# Engineering a minibinder against a nematode chondroitin proteoglycan domain

The target is a chondroitin proteoglycan 4 domain-containing protein from the nematode order Rhabditida, possibly represented here by a single domain. Its binding site is largely helical and mixes hydrophobic side chains with polar ones, many of them lysines.

Target sequence: MVRQCGCGEVEGCLGGAHAGFLQCADQCQNHVAAMGASYPALRQCMVQKEAAIGAVANCQKGRLANSCSRGGGGMVQKRYPETLKLAAFTEVNQILQRSGIQAEAKAFISVGKKFATCVMKCMDRGSAGACFKKLGCGLDLPPDSVLVQSTKQCAISSGFNTAGVRQLCNCVAGSGVRNLAPLCNRIVIS

Starting 92-residue minibinder: SEEDELTIEMKVDFFEMVVLGSDRSKDELIDILEQAVYLSMEISGIPSSEIIEAYYKLRSFAKENGLSLEAVKKILKKFYRAVLEELVELQQ

Backbone model:
């Protein structure tokens, strides 16, 4: 259990967060060659999705507006962003199974692992979550399974539907990850 | 089966990426492992007491033997395999 963060503390932590995914991807670009990709081309794919990613974050922020304390907040369960990430990856795995591309996607995930790990570590250092940890407080959050479904709904409404994810897949394939090309039209987001 | 093993390996790969992408103490990593395993049982809808017993044995093993990433990966593989084997038995 930890104390619930005050809403003013949350605003302060959000305003102080400075690491974006593009900035972290730039720092981690030396891992992209192992994926077979040109980093400039791969980066352009991420630039094209930056506004959509921001829209997902804003959508979820709105759904969690009551997670902070406005006064008289008590204790909340200590929560880890890591379990939300694992729940999200479980959903990703189910999407791949339903799309019939799990074996092919495994090969892509294996070559991308070092890049993904580097980016996640970089983003963790500059995150609002790192700020909450320093304050010793937490948010009153629903279970991870609920958060994942909420995030998925925000992602779909922000353009990460079947067409949007296929477009991103084709962009990444074009950056040099050619093994993705035959998979992209098999992805189904539901 | 080969698809079942692939699912297990992907779950372990995702856990590895999350753990290496975080800056947590060993006690926090044990807590994260416990919550991740519980989440897996909740999402899958597996109610079996045998699965819960396998989880507690796995957690005890992790505490006794320390928590290197390699040891955690081996423990997670054994757990996810036990979950999938129970699902096959329930369907028969």
């Amino acid at each position: 259990m930890v104390r619930q963060c005050g809403c003013g503390e949350v605003e302060g932590c959000l305003g102080g967060a400075h690491a974006g995914f593009l900035q972290c991807a730039d720092q981690c670009q030396n891992h992209v060659a192992a994926m077979g990709a040109s980093y400039p081309a791969l980066r352009q794919c991420m630039v094209q999705k930056e506004a959509a990613i921001g829209a997902v974050a804003n959508c979820q922020k709105g759904r969690l507006a009551n997670s902070c304390s406005r006064g008289g907040g008590g204790m909340v369960q200590k929560r880890y962003p890591e379990t939300l990430k694992l729940a999200a990856f479980t959903e990703v795995n189910q999407i791949l199974q339903r799309s019939g591309i799990q074996a092919e996607a495994k090969a892509f995930i294996s070559v991308g692992k070092k890049f993904a790990t580097c980016v996640m570590k970089c983003m963790d250092r500059g995150s609002a979550g790192a700020c909450f940890k320093k304050l010793g407080c937490g948010l009153d959050l629903p279970p991870d399974s609920v958060l994942v479904q909420s995030t998925k709904q925000c992602a779909i409404s922000s353009g990460f539907n079947t067409a949007g994810v296929r477009q991103l897949c084709n962009c990444v394939a074009g950056s040099g990850v050619r093994n993705l090309a035959p998979l992209c039209n098999r992805i189904v987001i539901s | 089966s080969e698809e079942d093993e692939l699912t297990i390996e992907m779950k372990v790969d995702f856990f590895e990426m999350v753990v290496l992408g975080s800056d947590r103490s060993k006690d926090e990593l044990i807590d994260i492992l416990e919550q991740a395993v519980y989440l897996s049982m909740e999402i899958s809808g597996i109610p079996s007491s045998e699965i819960i017993e396998a989880y507690y044995k796995l957690r005890s093993f992790a505490k006794e033997n320390g928590l290197s990433l390699e040891a955690v990966k081996k423990i997670l593989k054994k757990f996810y395999r036990a979950v999938l084997e129970e699902l096959v038995e329930l369907q028969q």

All structures and binding outcomes below are computer predictions, not measurements. Each mutant is made from, and compared with, the best design so far, called the parent. Replacements are always in the binder.

## Glutamate 16 to tryptophan

This replacement in helix 1 is predicted to impair binding. Glu16 forms a salt bridge with target Lys113, whereas the uncharged tryptophan finds no lasting partner. Binder Asp13 also loses its bridges to target Lys106 and Lys113, suggesting that the bulky ring disturbs its neighbors.

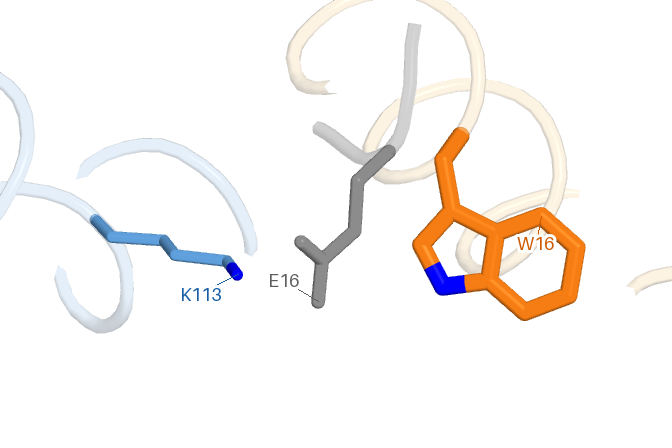
Glutamate 16 to tryptophan, with the old side chain gray, the new one orange and target Lys113 blue. Here and below, any dashes link polar atoms that lie close in one sampled model; a bond that most other predictions lack is treated as absent in the text.

## Leucine 6 to glutamate and isoleucine 32 to tyrosine

Predicted affinity is much lower. In helix 1, Glu6 keeps leucine's contact with target Ala103 but not Gln102. In helix 2, Tyr32 keeps target Glu82 but loses Tyr80, as do binder Arg24 and Glu28. The larger ring may disrupt the fit around target Tyr80, although the two replacements cannot be judged separately.

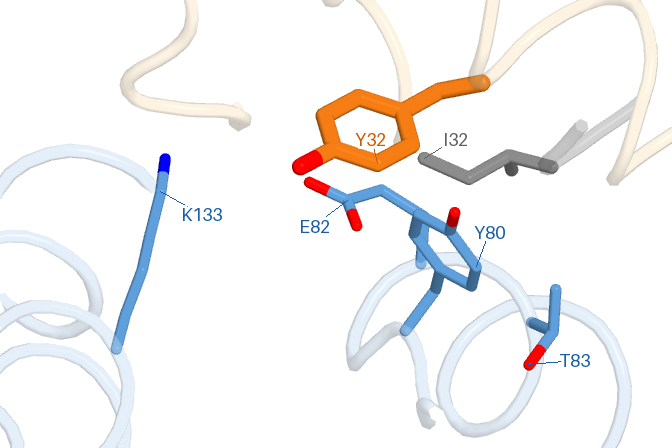
Isoleucine 32 to tyrosine, with target Tyr80, Glu82, Thr83 and Lys133.

## Methionine 10 to serine and aspartate 13 to tyrosine

The calculation disfavors this helix 1 pair. Met10 lies against target Gln102 and Lys106, while Asp13 bridges to target Lys106 and Lys113. In their place, Ser10 hydrogen-bonds to target Asn93, and Tyr13 to the backbone of target Ile109. These new bonds apparently fail to repay the lost packing and charge pairing.

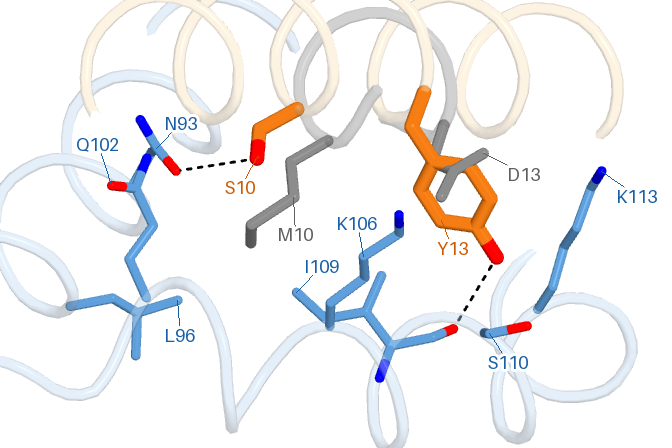
Methionine 10 to serine and aspartate 13 to tyrosine, with target Asn93, Gln102, Lys106, Ile109 and Lys113.

## Threonine 7 to serine

Predicted binding is essentially unchanged, and the parent stays. Thr7, in helix 1, hydrogen-bonds to target Gln97 and Gln102, whereas serine only grazes target Asn93 and Gln102. Those bonds seem to contribute little, perhaps because water can satisfy the same groups.

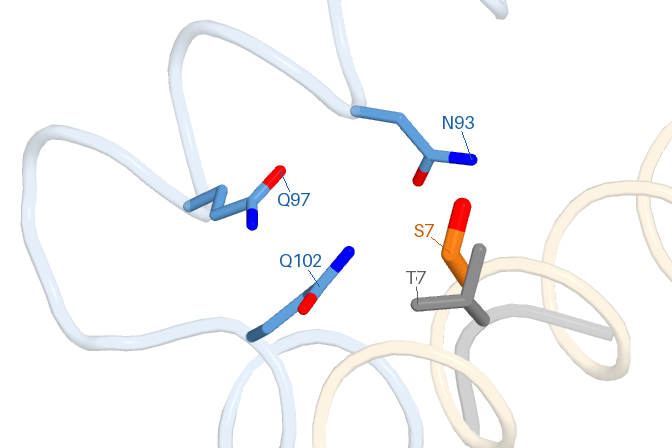
Threonine 7 to serine, with target Asn93, Gln97 and Gln102.

## Threonine 7 to histidine

The calculation shows no clear preference, so threonine remains. Histidine exchanges the bonds to the target glutamines for backbone and side-chain hydrogen bonds to target Asn93. Position 7 appears to accept polar residues of different sizes.

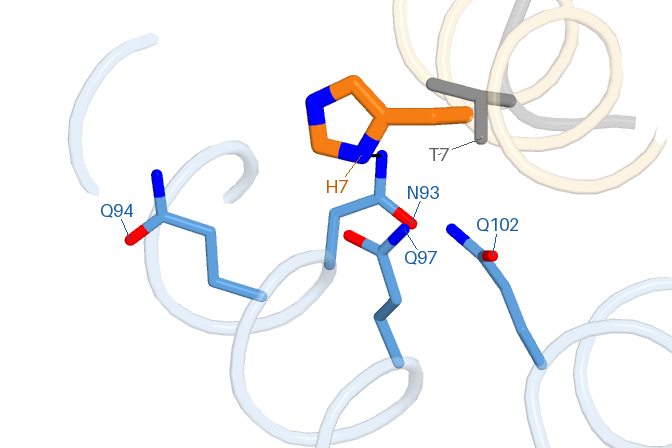
Threonine 7 to histidine, with target Asn93, Gln94, Gln97 and Gln102.

## Leucine 6 to aspartate and glutamine 35 to phenylalanine

The result is a large predicted loss. The short, charged Asp6 only brushes target Gln102 and Ala103, where leucine rests. In helix 2, Phe35 retains glutamine's contacts with target Tyr80 and Thr83 and adds Glu82 and Leu86, but binder Arg24 loses target Tyr80. Either replacement could be responsible.

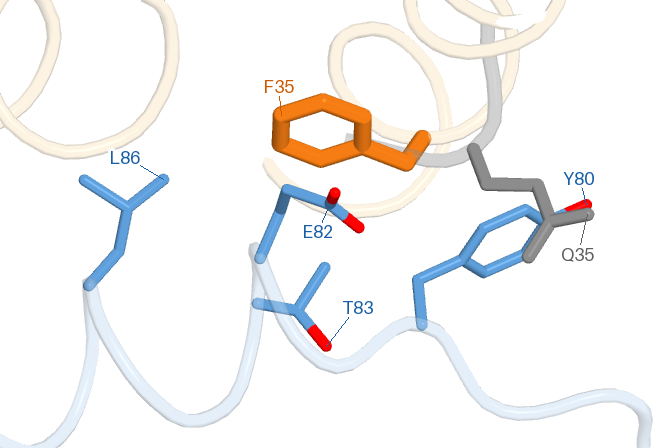
Glutamine 35 to phenylalanine, with the parent overlaid on the new pose beside target Tyr80, Glu82, Thr83 and Leu86.

## Proline 47 to lysine and tyrosine 56 to lysine

Together these are predicted to improve binding, and the mutant becomes the parent. Neither position 47, in a loop, nor 56, in helix 3, touches the target consistently before or after. Binder Asp13 even loses its bridge to target Lys113, so the contacts do not explain the gain.

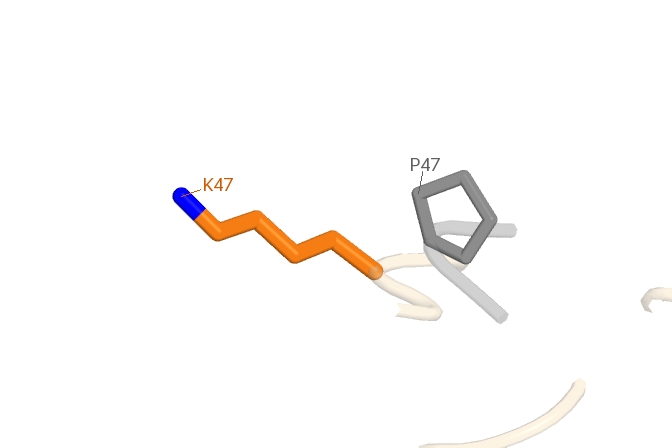
Proline 47 to lysine, with no target residue near enough to show.

## Glycine 21 to glutamine and glutamate 42 to serine

This pair is predicted to destabilize the complex. Gly21, ending helix 1, makes a main-chain hydrogen bond with target Lys121; glutamine instead leans on target Thr117. In helix 2, Glu42 hydrogen-bonds to target Ser145, which serine is probably too short to reach. Either missing bond may matter.

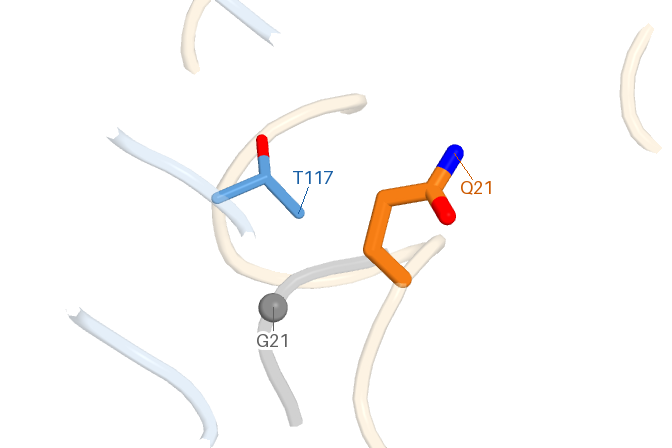
Glycine 21 to glutamine, with the parent overlaid on the new pose beside target Thr117.

## Phenylalanine 15 to valine

Predicted affinity is lower. Both side chains reach from helix 1 to target Leu86, so no partner is lost. Valine's smaller hydrophobic surface and weaker preference for helices are plausible causes.

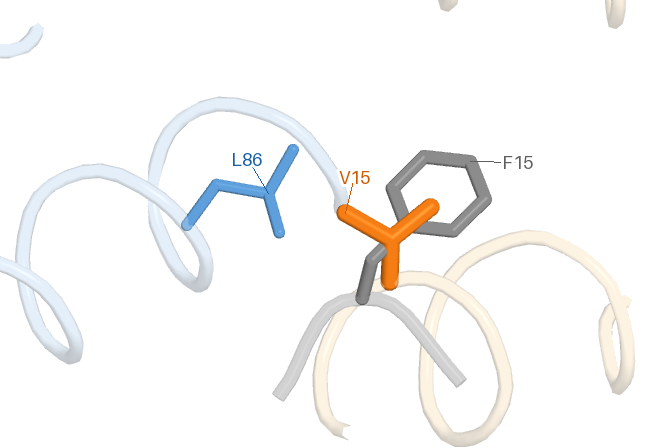
Phenylalanine 15 to valine, with target Leu86.

## Glutamate 16 to tryptophan, alongside Lys47 and Lys56

On the current parent, this replacement is strongly disfavored by the calculation. Tryptophan again gives up the bridge to target Lys113 without finding a partner, and binder Phe14 and Met17 lose target Ile109 and Thr117, respectively. A large aromatic seems ill suited here in either background.

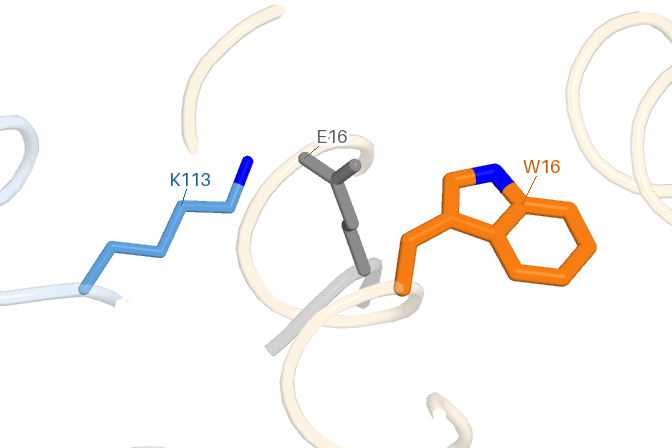
Glutamate 16 to tryptophan, with target Lys113.

## Arginine 24 to leucine and isoleucine 32 to lysine

These replacements bring a predicted loss. Arg24, in the loop after helix 1, lies against target Tyr80 and forms a salt bridge with target Glu82. Leucine scarcely reaches that glutamate and has no polar group to offer it. Lys32 keeps isoleucine's contacts with both target residues, but its charge may also carry a cost.

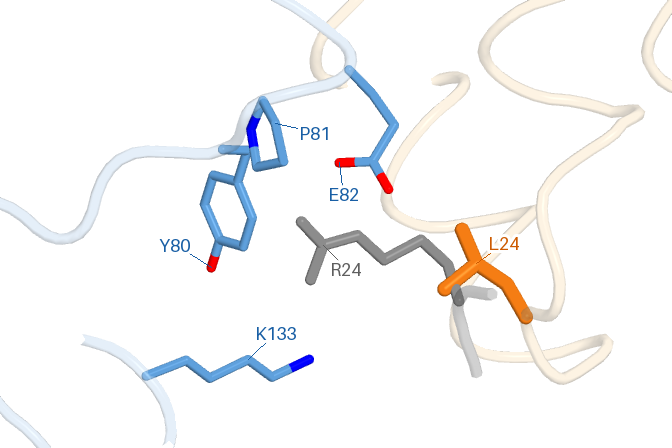
Arginine 24 to leucine, with target Tyr80, Pro81, Glu82 and Lys133.

## Isoleucine 43 to lysine

Lysine at this helix 2 position is predicted to impair binding. A glancing contact with target Thr90 gives way to one with target Ser145, and binder Glu42 loses its hydrogen bond to that serine. Binder Gln35 also loses its bond to the backbone of target Lys78, suggesting a shift in how the helix sits.

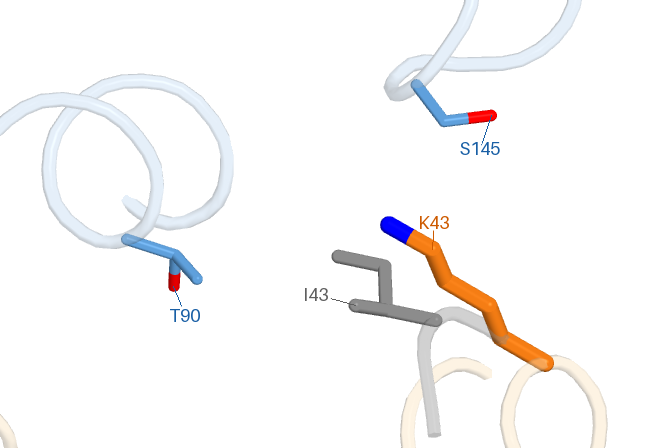
Isoleucine 43 to lysine, with target Thr90 and Ser145.

## Arginine 24 to tyrosine

This replacement is predicted to stabilize the complex and is carried forward. Tyrosine preserves the packing against target Tyr80 and Glu82, and a hydrogen bond to Glu82 replaces the salt bridge. It also removes a positive charge near target Lys133, probably relieving repulsion. Binder Glu16 loses its bridge to target Lys113 here too, so that loss alone is unlikely to explain the tryptophan results.

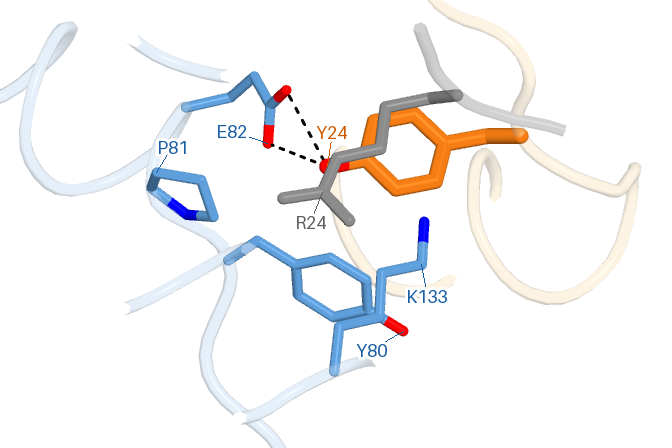
Arginine 24 to tyrosine, with target Tyr80, Pro81, Glu82 and Lys133.

## Methionine 41 to glutamine

A large predicted gain makes this mutant the parent. Neither side chain at this helix 2 position has a lasting target contact, and binder Val18 loses target Glu82 and Lys85. The contacts leave the gain unexplained; an effect on the binder's own fold is possible.

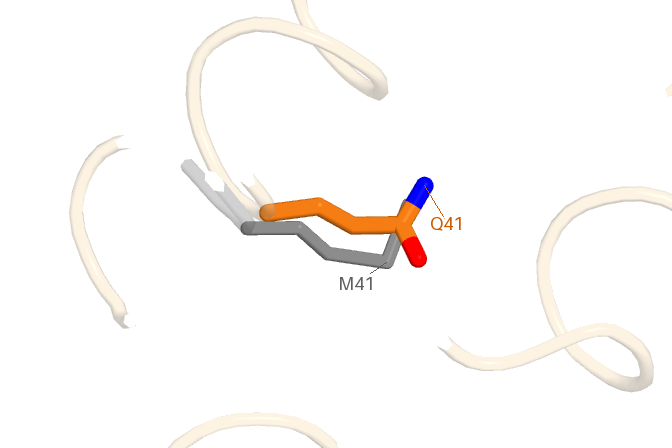
Methionine 41 to glutamine, with no target residue near enough to show.

## Serine 60 to alanine

Predicted affinity stays about level, and serine is retained. Alanine generally suits helices, but neither residue engages the target from this position in helix 3.

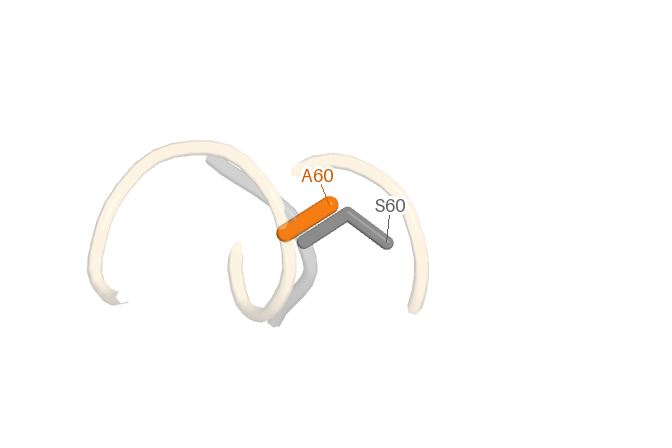
Serine 60 to alanine, with no target residue near enough to show.

## Glutamate 9 to glutamine and glutamate 42 to aspartate

The pair is roughly neutral in the calculation and is not adopted. In helix 1, uncharged Gln9 gives up the salt bridge to target Lys106, while Asp42 preserves the hydrogen bond to target Ser145. Unless the effects cancel, that bridge is dispensable and the shorter acid suffices.

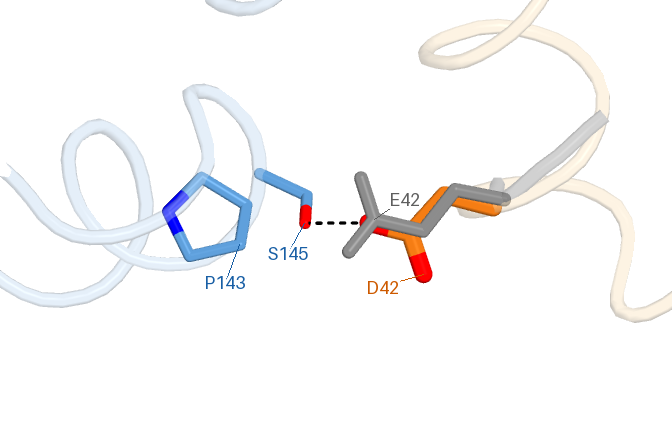
Glutamate 42 to aspartate, with target Pro143 and Ser145.

## The resulting design and the target's preferences

The best design combines arginine 24 to tyrosine, methionine 41 to glutamine, proline 47 to lysine and tyrosine 56 to lysine. Its predicted binding is far better than the starting design's, and its interface is modelled with confidence.

Final sequence: SEEDELTIEMKVDFFEMVVLGSDYSKDELIDILEQAVYLSQEISGIKSSEIIEAYKKLRSFAKENGLSLEAVKKILKKFYRAVLEELVELQQ

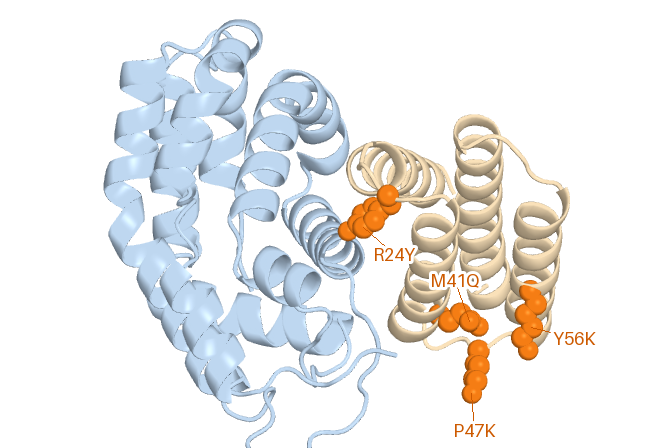
The final complex, with the target pale blue, the binder pale orange and the replaced side chains as orange spheres.

The predictions favor a hydrophobic face on helix 1: Leu6 beside target Ala103, and Met10, Phe14 and Phe15 over target Leu86 and Phe89. Binder Tyr24, Asp31, Ile32 and Gln35 surround target Tyr80, while binder Glu28 pairs with target Lys78 and Lys133. Of the residues tried at position 24, an uncharged aromatic that can hydrogen-bond fares best. Position 42 reaches target Ser145 with either acid, and position 7 tolerates several polar residues.

The calculation disfavors valine at 15, tryptophan at 16 and lysine at 43. Acids at 6 and the replacements tried at 10, 13, 21, 32 and 35 also deserve caution, as do leucine at 24 and serine at 42, although each appears only in pairs. Away from direct contact, the predictions favor glutamine at 41 and the lysine pair at 47 and 56.